The target is the bacterial 50S ribosomal protein L30, with the sequence: MLRIKLVKSPIGQNPKNRATTQALGLRKISQVIEKEDTPSVRGMVHAIHHMLQVWDGETLIHDGTKVRKKATRKGRKPSEKRGADK

The starting nanobody, numbered sequentially along its chain, was: QVQLVESGGGLVQAGGSLRLSCAASGIFSSISYMGWYRQAPGKERELVAGIVGIGGPTYYADSVKGRFTISRDNAKNTVYLQMNSLKPEDTAVYYCAAGRLTSSGKDYWGQGTQVTVSS

Computed backbone of the complex, before any changes:
């Protein structure tokens, strides 16, 4: 049995991730549901794990609050910064 | 009429490697998730690794992270589990599994393949 908590809003997600959230029965941030550990449930959980906290019994196996987005900050392109003096 | 066929299990010494294969046959056009579960004697079944869709996210249990690698060959509709640095605690029956990312999707299971790691 898995305990699943929604920790990120589905509103800002692409249509596929929103549909997956809805298929799990999650609607609002902080909502908690329980689901059987099946391949279909695991597939949904893994697809949107960045939006979830998931427990297997008492063990936290996914923590979306700790899924740090890779730095997506725009790095300076070398040509942009150096174009003036080259 | 959907069938998952595992292969690659066997007996190996600790520190060794095995590669499991899972070929999907039948009508699997809508399968979005494939993965590997394992069950040791007297223990509950646990997820080992999974892969979502084509090129989608992968998952690994903490106990196998860095040692096991899941991959998928979409042309062959086959999933692989490369198991390196095997330990006696990896001894279990390994099951291939598949499912759809829907509330009404069917789950599919292989018959299992035994992996035994001797010390």
């Amino acid at each position: 049995m898995l305990r699943i908590k929604l920790v990120k809003s589905p509103i800002g997600q692409n249509p596929k991730n929103r549909a997956t959230t809805q298929a799990l029965g999650l609607r609002k941030i902080s909502q908690v549901i329980e689901k059987e550990d099946t391949p279909s449930v695991r597939g949904m959980v893994h697809a949107i794990h960045h939006m979830l906290q998931v427990w297997d019994g008492e063990t936290l196996i996914h923590d979306g609050t700790k899924v740090r987005k890779k730095a997506t900050r725009k790095g300076r392109k070398p040509s942009e910064k150096r174009g003036a003096d080259k | 009429q959907v069938q998952l066929v595992e292969s690659g299990g066997g007996l190996v010494q600790a520190g060794g490697s095995l590669r499991l294969s899972c070929a999907a046959s039948g009508i699997f056009s809508s399968i979005s998730y494939m993965g590997w579960y394992r069950q040791a004697p007297g223990k509950e079944r646990e997820l080992v690794a999974g892969i979502v869709g084509i090129g989608g996210p992968t998952y690994y249990a903490d106990s196998v992270k860095g040692r096991f690698t899941i991959s998928r060959d979409n042309a062959k509709n086959t999933v692989y589990l490369q198991m390196n640095s095997l330990k006696p605690e990896d001894t279990a029956v390994y099951y291939c599994a598949a499912g759809r990312l829907t509330s009404s999707g069917k789950d599919y299971w292989g018959q299992g393949t035994q992996v035994t790691v001797s010390s």

All structures and outcomes described here came from prediction, and no binding was measured.

The first variant changed the binder's Tyr33 to Phe, Thr102 to Gly and Gly105 to Ser, which probably left it binding more tightly. In CDR1, Tyr33 had packed against the target's Pro39, Arg42, Gly43 and His46; Phe, lacking the hydroxyl, kept only Pro39 and Arg42. In CDR3, Gly102 gave up a few glancing contacts, and Ser105 still only brushed the target's Ser40. Some contacts were lost elsewhere, but the binder's framework Tyr37 gained packing against the target's Asp37 and Thr38 and a hydrogen bond to the Thr38 backbone. A small shift in seating may therefore explain the gain. This variant became the incumbent.

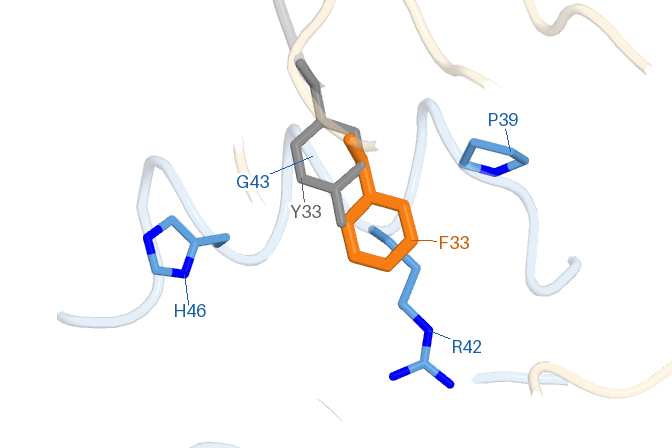
Tyr33 to Phe beside the target's Pro39, Arg42, Gly43 and His46, with the old side chain gray, the new one orange and target residues blue. The close-ups each come from a single predicted structure, whose polar contacts are dashed; the discussion ignores those that don't recur across predictions.

The form with Ser32 to Arg, Leu101 to Ile and Asp107 to Glu was predicted to grip less tightly than the incumbent. Arg32 in CDR1 added packing against the target's Gly43 and Ala47, but brought a positive charge close to its Lys16. In CDR3, Ile101 added the target's Gly43 to an existing contact with Met44, while the longer Glu107 lost the hydrogen bond to the target's Ser40 backbone. Repulsion and the missing bond may have outweighed the extra packing.

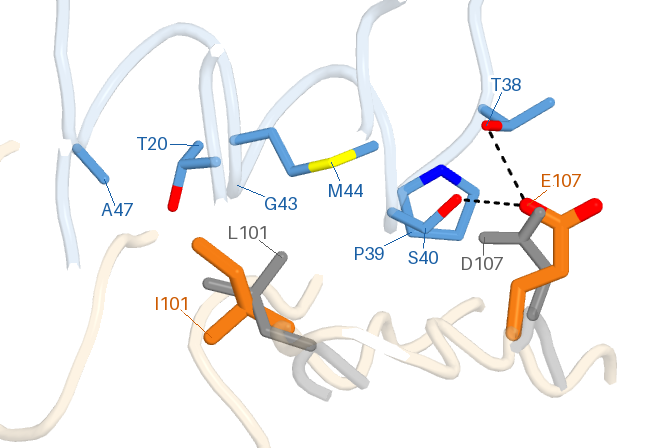
Asp107 to Glu and Leu101 to Ile, with the target's Thr38, Ser40, Gly43 and Met44.

Changing Ala97 to Leu, Gly99 to Tyr and Asp107 to Met was a large predicted loss for binding. No reliable complex emerged, so only the old contacts could be read. All three CDR3 positions had lain against the target's Pro39, and Asp107 had hydrogen-bonded to its Thr38 and Ser40. Met cannot donate or accept such bonds effectively, and the two enlarged side chains may have crowded the proline.

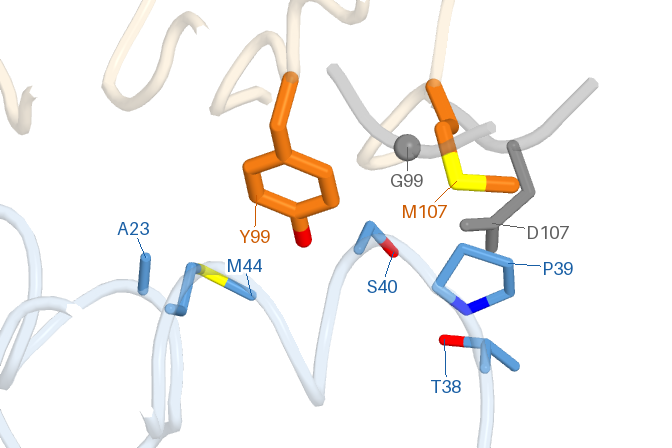
Asp107 to Met and Gly99 to Tyr, with the target's Thr38, Pro39 and Ser40.

For the variant with Gly53 to Ser, Arg100 to Gly and Ser103 to Pro, predicted affinity was higher than the incumbent's. Position 53 in CDR2 stayed clear of the target. In CDR3, Gly100 grazed the target's Gly43 and Met44 as well as Ser40, and Pro103 packed against its Ala19, where Ser had made no lasting contact. Removing a long side chain and stiffening the loop may have helped it settle against these helices. The binder's Leu101 moved from the target's Met44 to Gly43, and its Asp62 gained a hydrogen bond to the target's Thr59. All three replacements were carried forward.

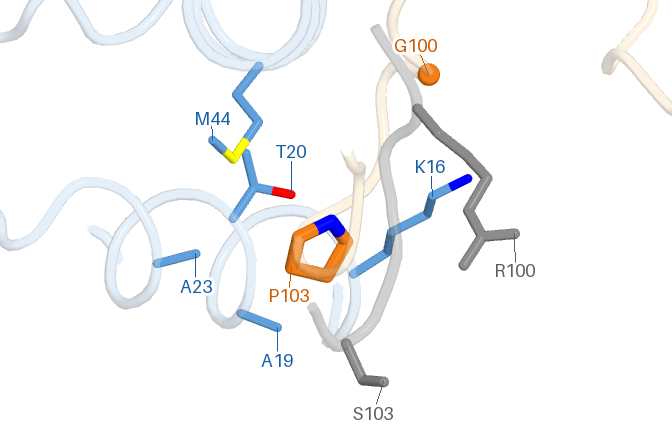
Ser103 to Pro and Arg100 to Gly, with the old binder laid onto the new pose near the target's Ala19 and Met44.

After Tyr59 to Arg, Pro103 to Leu and Tyr108 to Phe, the modelled interface was plausibly far less stable. The binder could not be placed with confidence. Its Tyr59, in CDR2, had hydrogen-bonded to the target's His46 and packed against His62, a double role that a flexible, charged Arg might fill poorly. Leu103 also removed the proline's constraint on CDR3, whereas Tyr108 had only skimmed the target's Pro39.

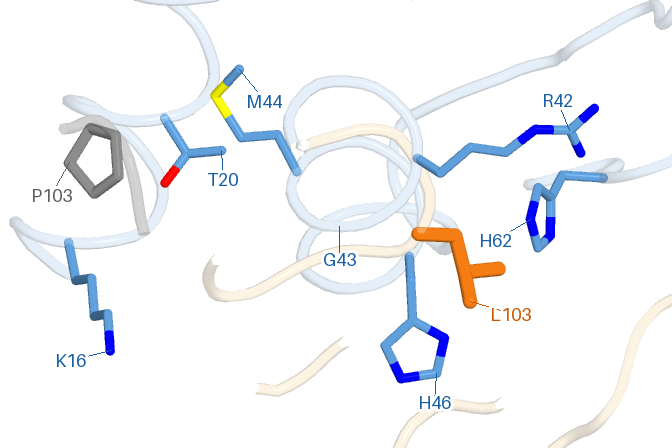
Pro103 to Leu, laid onto the earlier pose, with the target's Lys16, Thr20 and Met44.

Replacing Tyr59 with Asn, Gly102 with Tyr and Asp107 with Glu probably left the binder holding much less tightly. The complex was again uncertain. Asn is likely too short to stand in for the ring at 59, and Tyr102 added bulk where glycine had passed close to the target's Lys16, Thr20 and Met44. Glu107 had earlier been compatible with a defined complex, which cast more suspicion on the other two.

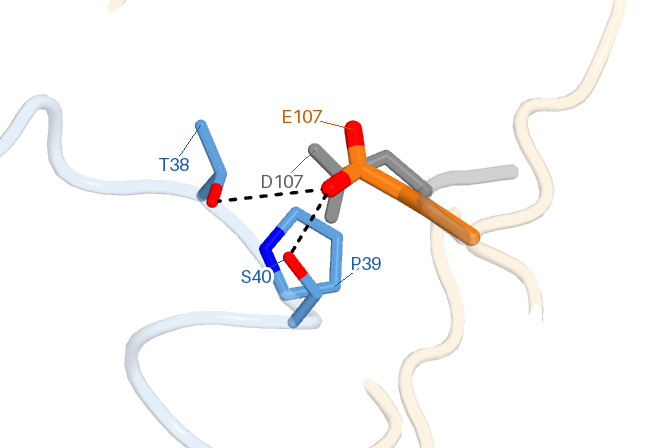
Asp107 to Glu beside the target's Thr38, Pro39 and Ser40.

The form carrying Gly99 to Asn, Leu101 to Tyr and Pro103 to Thr was predicted to grip far less tightly. Asn99 packed against the target's Pro39 and Ser40, but Tyr101 lost leucine's contacts with the target's Gly43 and His46, and Thr103 lost the contact with its Ala19. The binder's Trp109 also left the target's Thr38. Filling the space at 99 may have lifted the rest of CDR3 away.

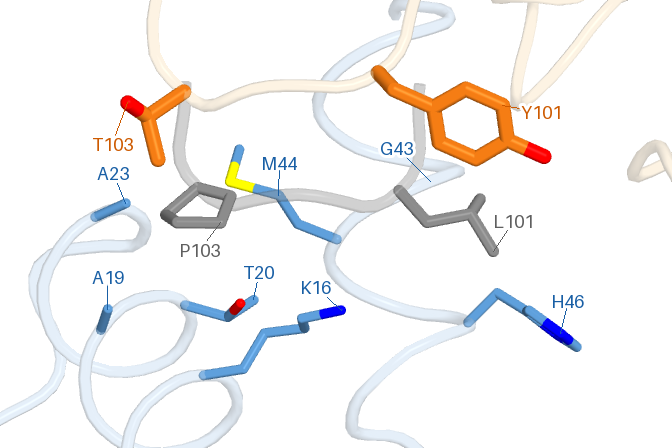
Pro103 to Thr and Leu101 to Tyr, with the target's Ala19, Gly43 and His46.

Val52 to Pro, Gly102 to His and Ser105 to Ala together were a predicted loss for binding. Pro52 in CDR2 still packed against the target's His46, but His102 found no steady partner, and Ala105 only brushed the target's Ser40, against which serine had packed. The binder's Phe33 gained the target's Gly43, while its Leu101 lost that residue and its Pro57 lost His46. The loops appeared to fit less closely overall.

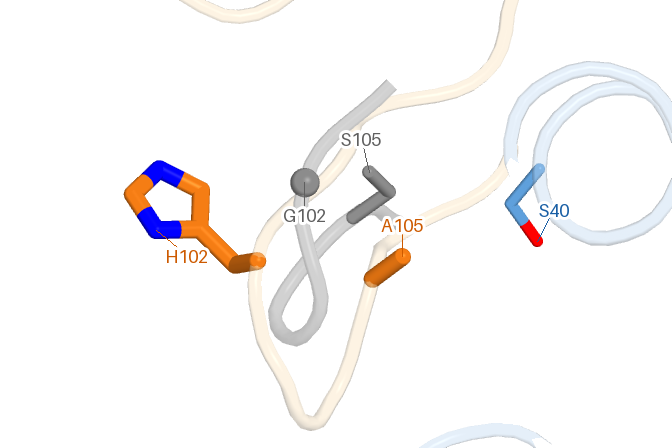
Gly102 to His and Ser105 to Ala, with the old binder laid onto the new pose near the target's Ser40.

With Phe33 to Met, Tyr59 to Phe and Tyr108 to His, computed affinity fell below the incumbent's. Met33 kept the target's Arg42 but lost Pro39, against which an aromatic face can pack well. Phe59 lost both the hydrogen bond to the target's His46 and the packing against its His62, suggesting that the hydroxyl had helped hold the ring in place. His108 gave up only a marginal contact.

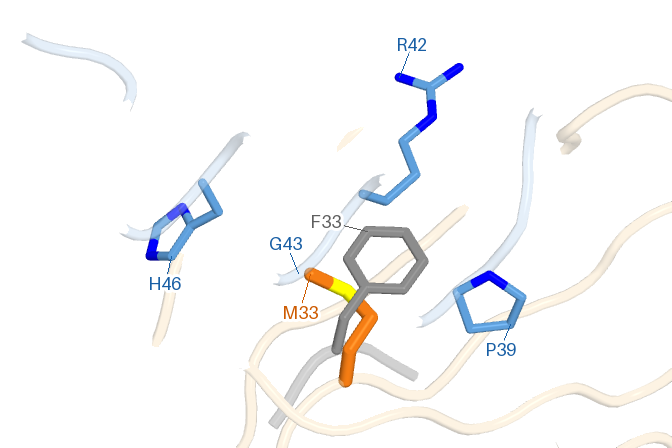
Phe33 to Met, with the target's Pro39, Arg42, Gly43 and His46.

The predicted interface after Gly99 to Leu, Leu101 to Tyr and Pro103 to Arg was plausibly much less stable. No dependable placement was found. As before, a side chain at 99 and a larger ring at 101 may have displaced CDR3, and Arg103 could have brought a like charge near the target's Lys16.

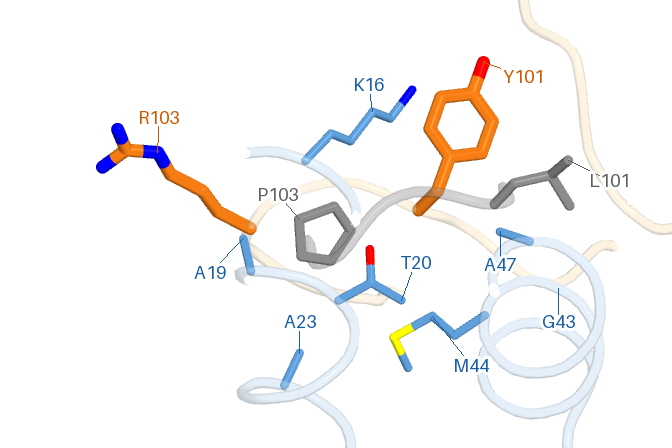
Leu101 to Tyr and Pro103 to Arg, laid onto the earlier pose, with the target's Lys16, Ala19 and Gly43.

Changing Pro57 to Thr, Ser104 to Asn and Asp107 to Ser probably tightened binding. Thr57 in CDR2 preserved packing against the target's His46, and position 104 in CDR3 remained out of contact. Ser107 let go of the target's Thr38 but kept the packing against Pro39 and the hydrogen bonds to the Ser40 side chain and backbone, so these did not require a charge. The binder's Tyr59 gained a hydrogen bond to the target's His62. The contacts did not single out a cause, and all three replacements entered the incumbent.

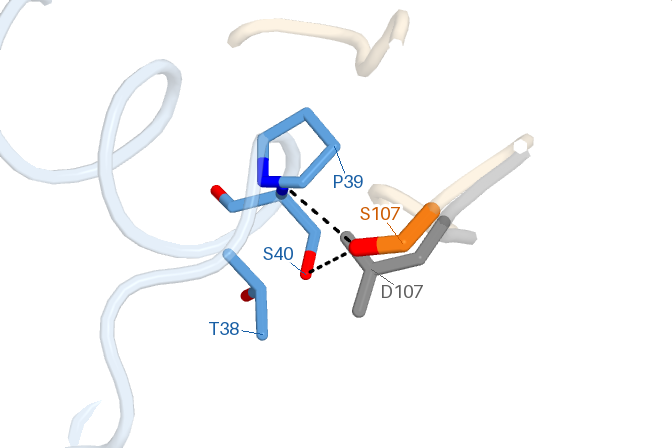
Asp107 to Ser beside the target's Thr38, Pro39 and Ser40.

The form with Phe33 to Tyr, Gly102 to Ser and Ser107 to Asp was expected to grip far less tightly. Its position on the target was unresolved. Tyr33 and Asp107 had both appeared in defined complexes, as had Thr at 102, so simple crowding was an incomplete explanation. The remodelled CDR3 may have come to depend on glycine's flexibility at 102.

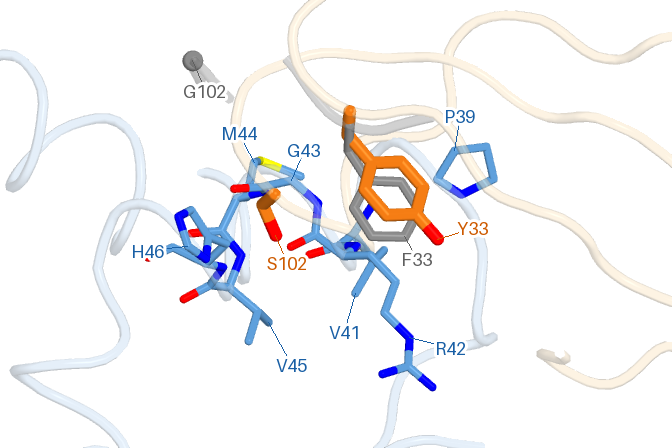
Gly102 to Ser and Phe33 to Tyr, laid onto the earlier pose, with the target's Pro39, Arg42 and Met44.

Gly99 to Thr, Gly100 to His and Leu101 to Phe amounted to a large predicted loss. The model offered no trustworthy complex. The two glycines had skimmed the target from Pro39 to Met44, and Leu101 had rested on its Gly43 and His46. Enlarging three consecutive residues probably prevented so close an approach.

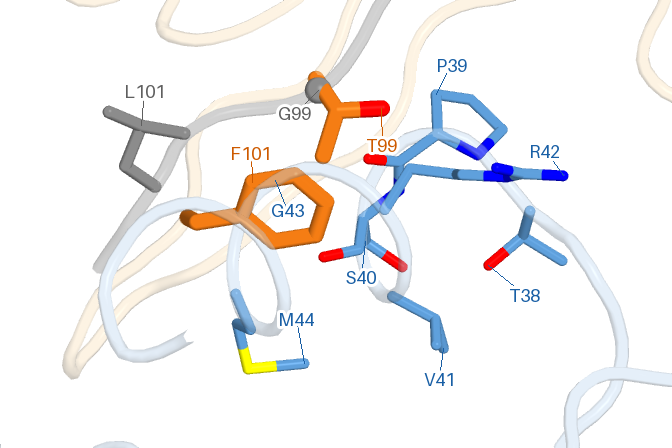
Leu101 to Phe and Gly99 to Thr, laid onto the earlier pose, with the target's Pro39, Ser40 and Gly43.

For Phe33 to Leu, Gly99 to Pro and Pro103 to Leu, predicted affinity was much lower than the incumbent's. No binding arrangement was well supported. The variant removed the aromatic ring from the target's Pro39 and Arg42, and the proline from its Lys16 and Ala19. Pro99 also restricted a formerly flexible backbone, which may have reshaped CDR3.

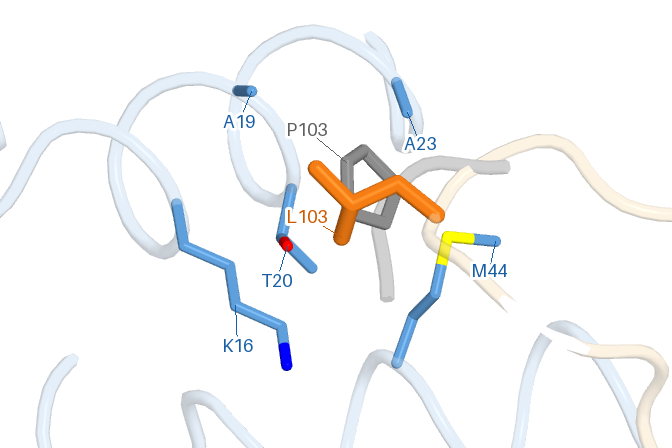
Pro103 to Leu, laid onto the earlier pose, with the target's Lys16 and Ala19.

Following Val52 to His, Thr57 to His and Ser107 to Val, the computed interface was plausibly far less stable. The binder had no convincing placement. Two compact residues against the target's His46 had become rings, which may have crowded it, and Val107 lacked a hydroxyl to offer the target's Ser40.

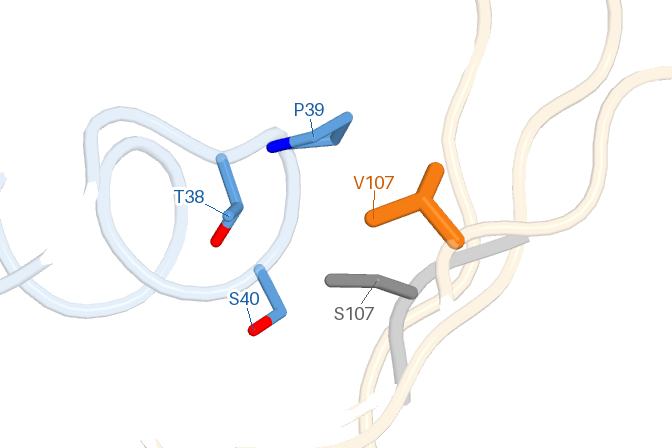
Ser107 to Val beside the target's Thr38, Pro39 and Ser40.

Replacing Tyr59 with Leu, Ala97 with Arg and Leu101 with Ile probably weakened binding greatly. The complex remained undefined. Leu59 had no polar group for the target's His46 and His62, and Arg97 put a long, charged chain where a methyl had met the target's Pro39. Ile101 had packed against the target in an earlier variant, making it the less likely cause.

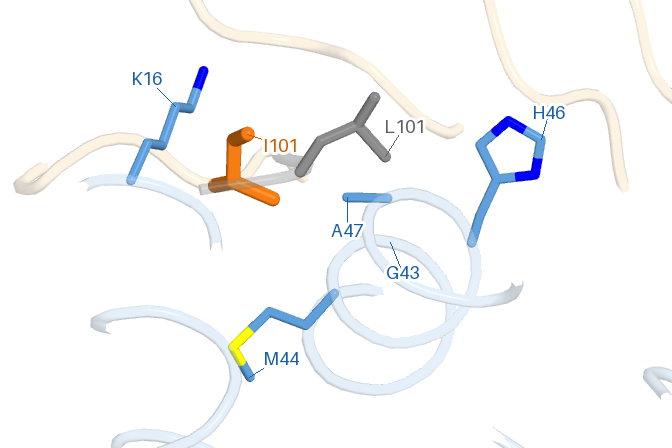
Leu101 to Ile, laid onto the earlier pose, with the target's Gly43, Met44 and His46.

The best design was thus the variant that introduced Thr57, Asn104 and Ser107, retaining Phe33, Ser53, Gly100, Gly102, Pro103 and Ser105. It was predicted to bind far better than the starting nanobody, through a confidently modelled interface. Its sequence was: QVQLVESGGGLVQAGGSLRLSCAASGIFSSISFMGWYRQAPGKERELVAGIVSIGGTTYYADSVKGRFTISRDNAKNTVYLQMNSLKPEDTAVYYCAAGGLGPNSKSYWGQGTQVTVSS

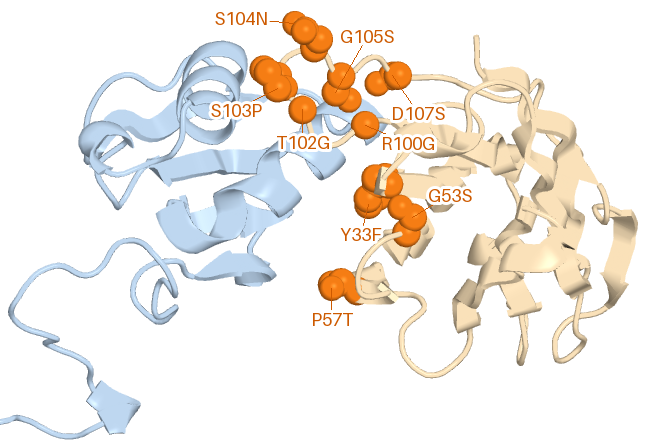
The final complex, with the target pale blue, the binder pale orange and side chains that differ from the start as orange spheres.

Because replacements always came in threes, the preferences of individual positions remained inferences. The predictions favored enclosing the target's Pro39 with the binder's aromatic Phe33, Tyr37 and Trp109 and its small Ala97, with a short hydrogen-bonding residue at 107, Ser in the best design, facing the target's Ser40. They favored Tyr at binder position 59 to engage the target's His46 and His62, with compact neighbors at 52 and 57. At the edges, the binder's Arg45 formed a salt bridge with the target's Glu36, and its Asp62 a hydrogen bond with the target's Thr59.

In CDR3, the predictions favored glycines at 99, 100 and 102, Leu101 against the target's Gly43 and His46, and Pro103 against its Lys16 and Ala19. They disfavored variants that added bulk at 97 or 99, replaced Tyr59 or Pro103, made 107 nonpolar, or placed positive charge near the target's Lys16.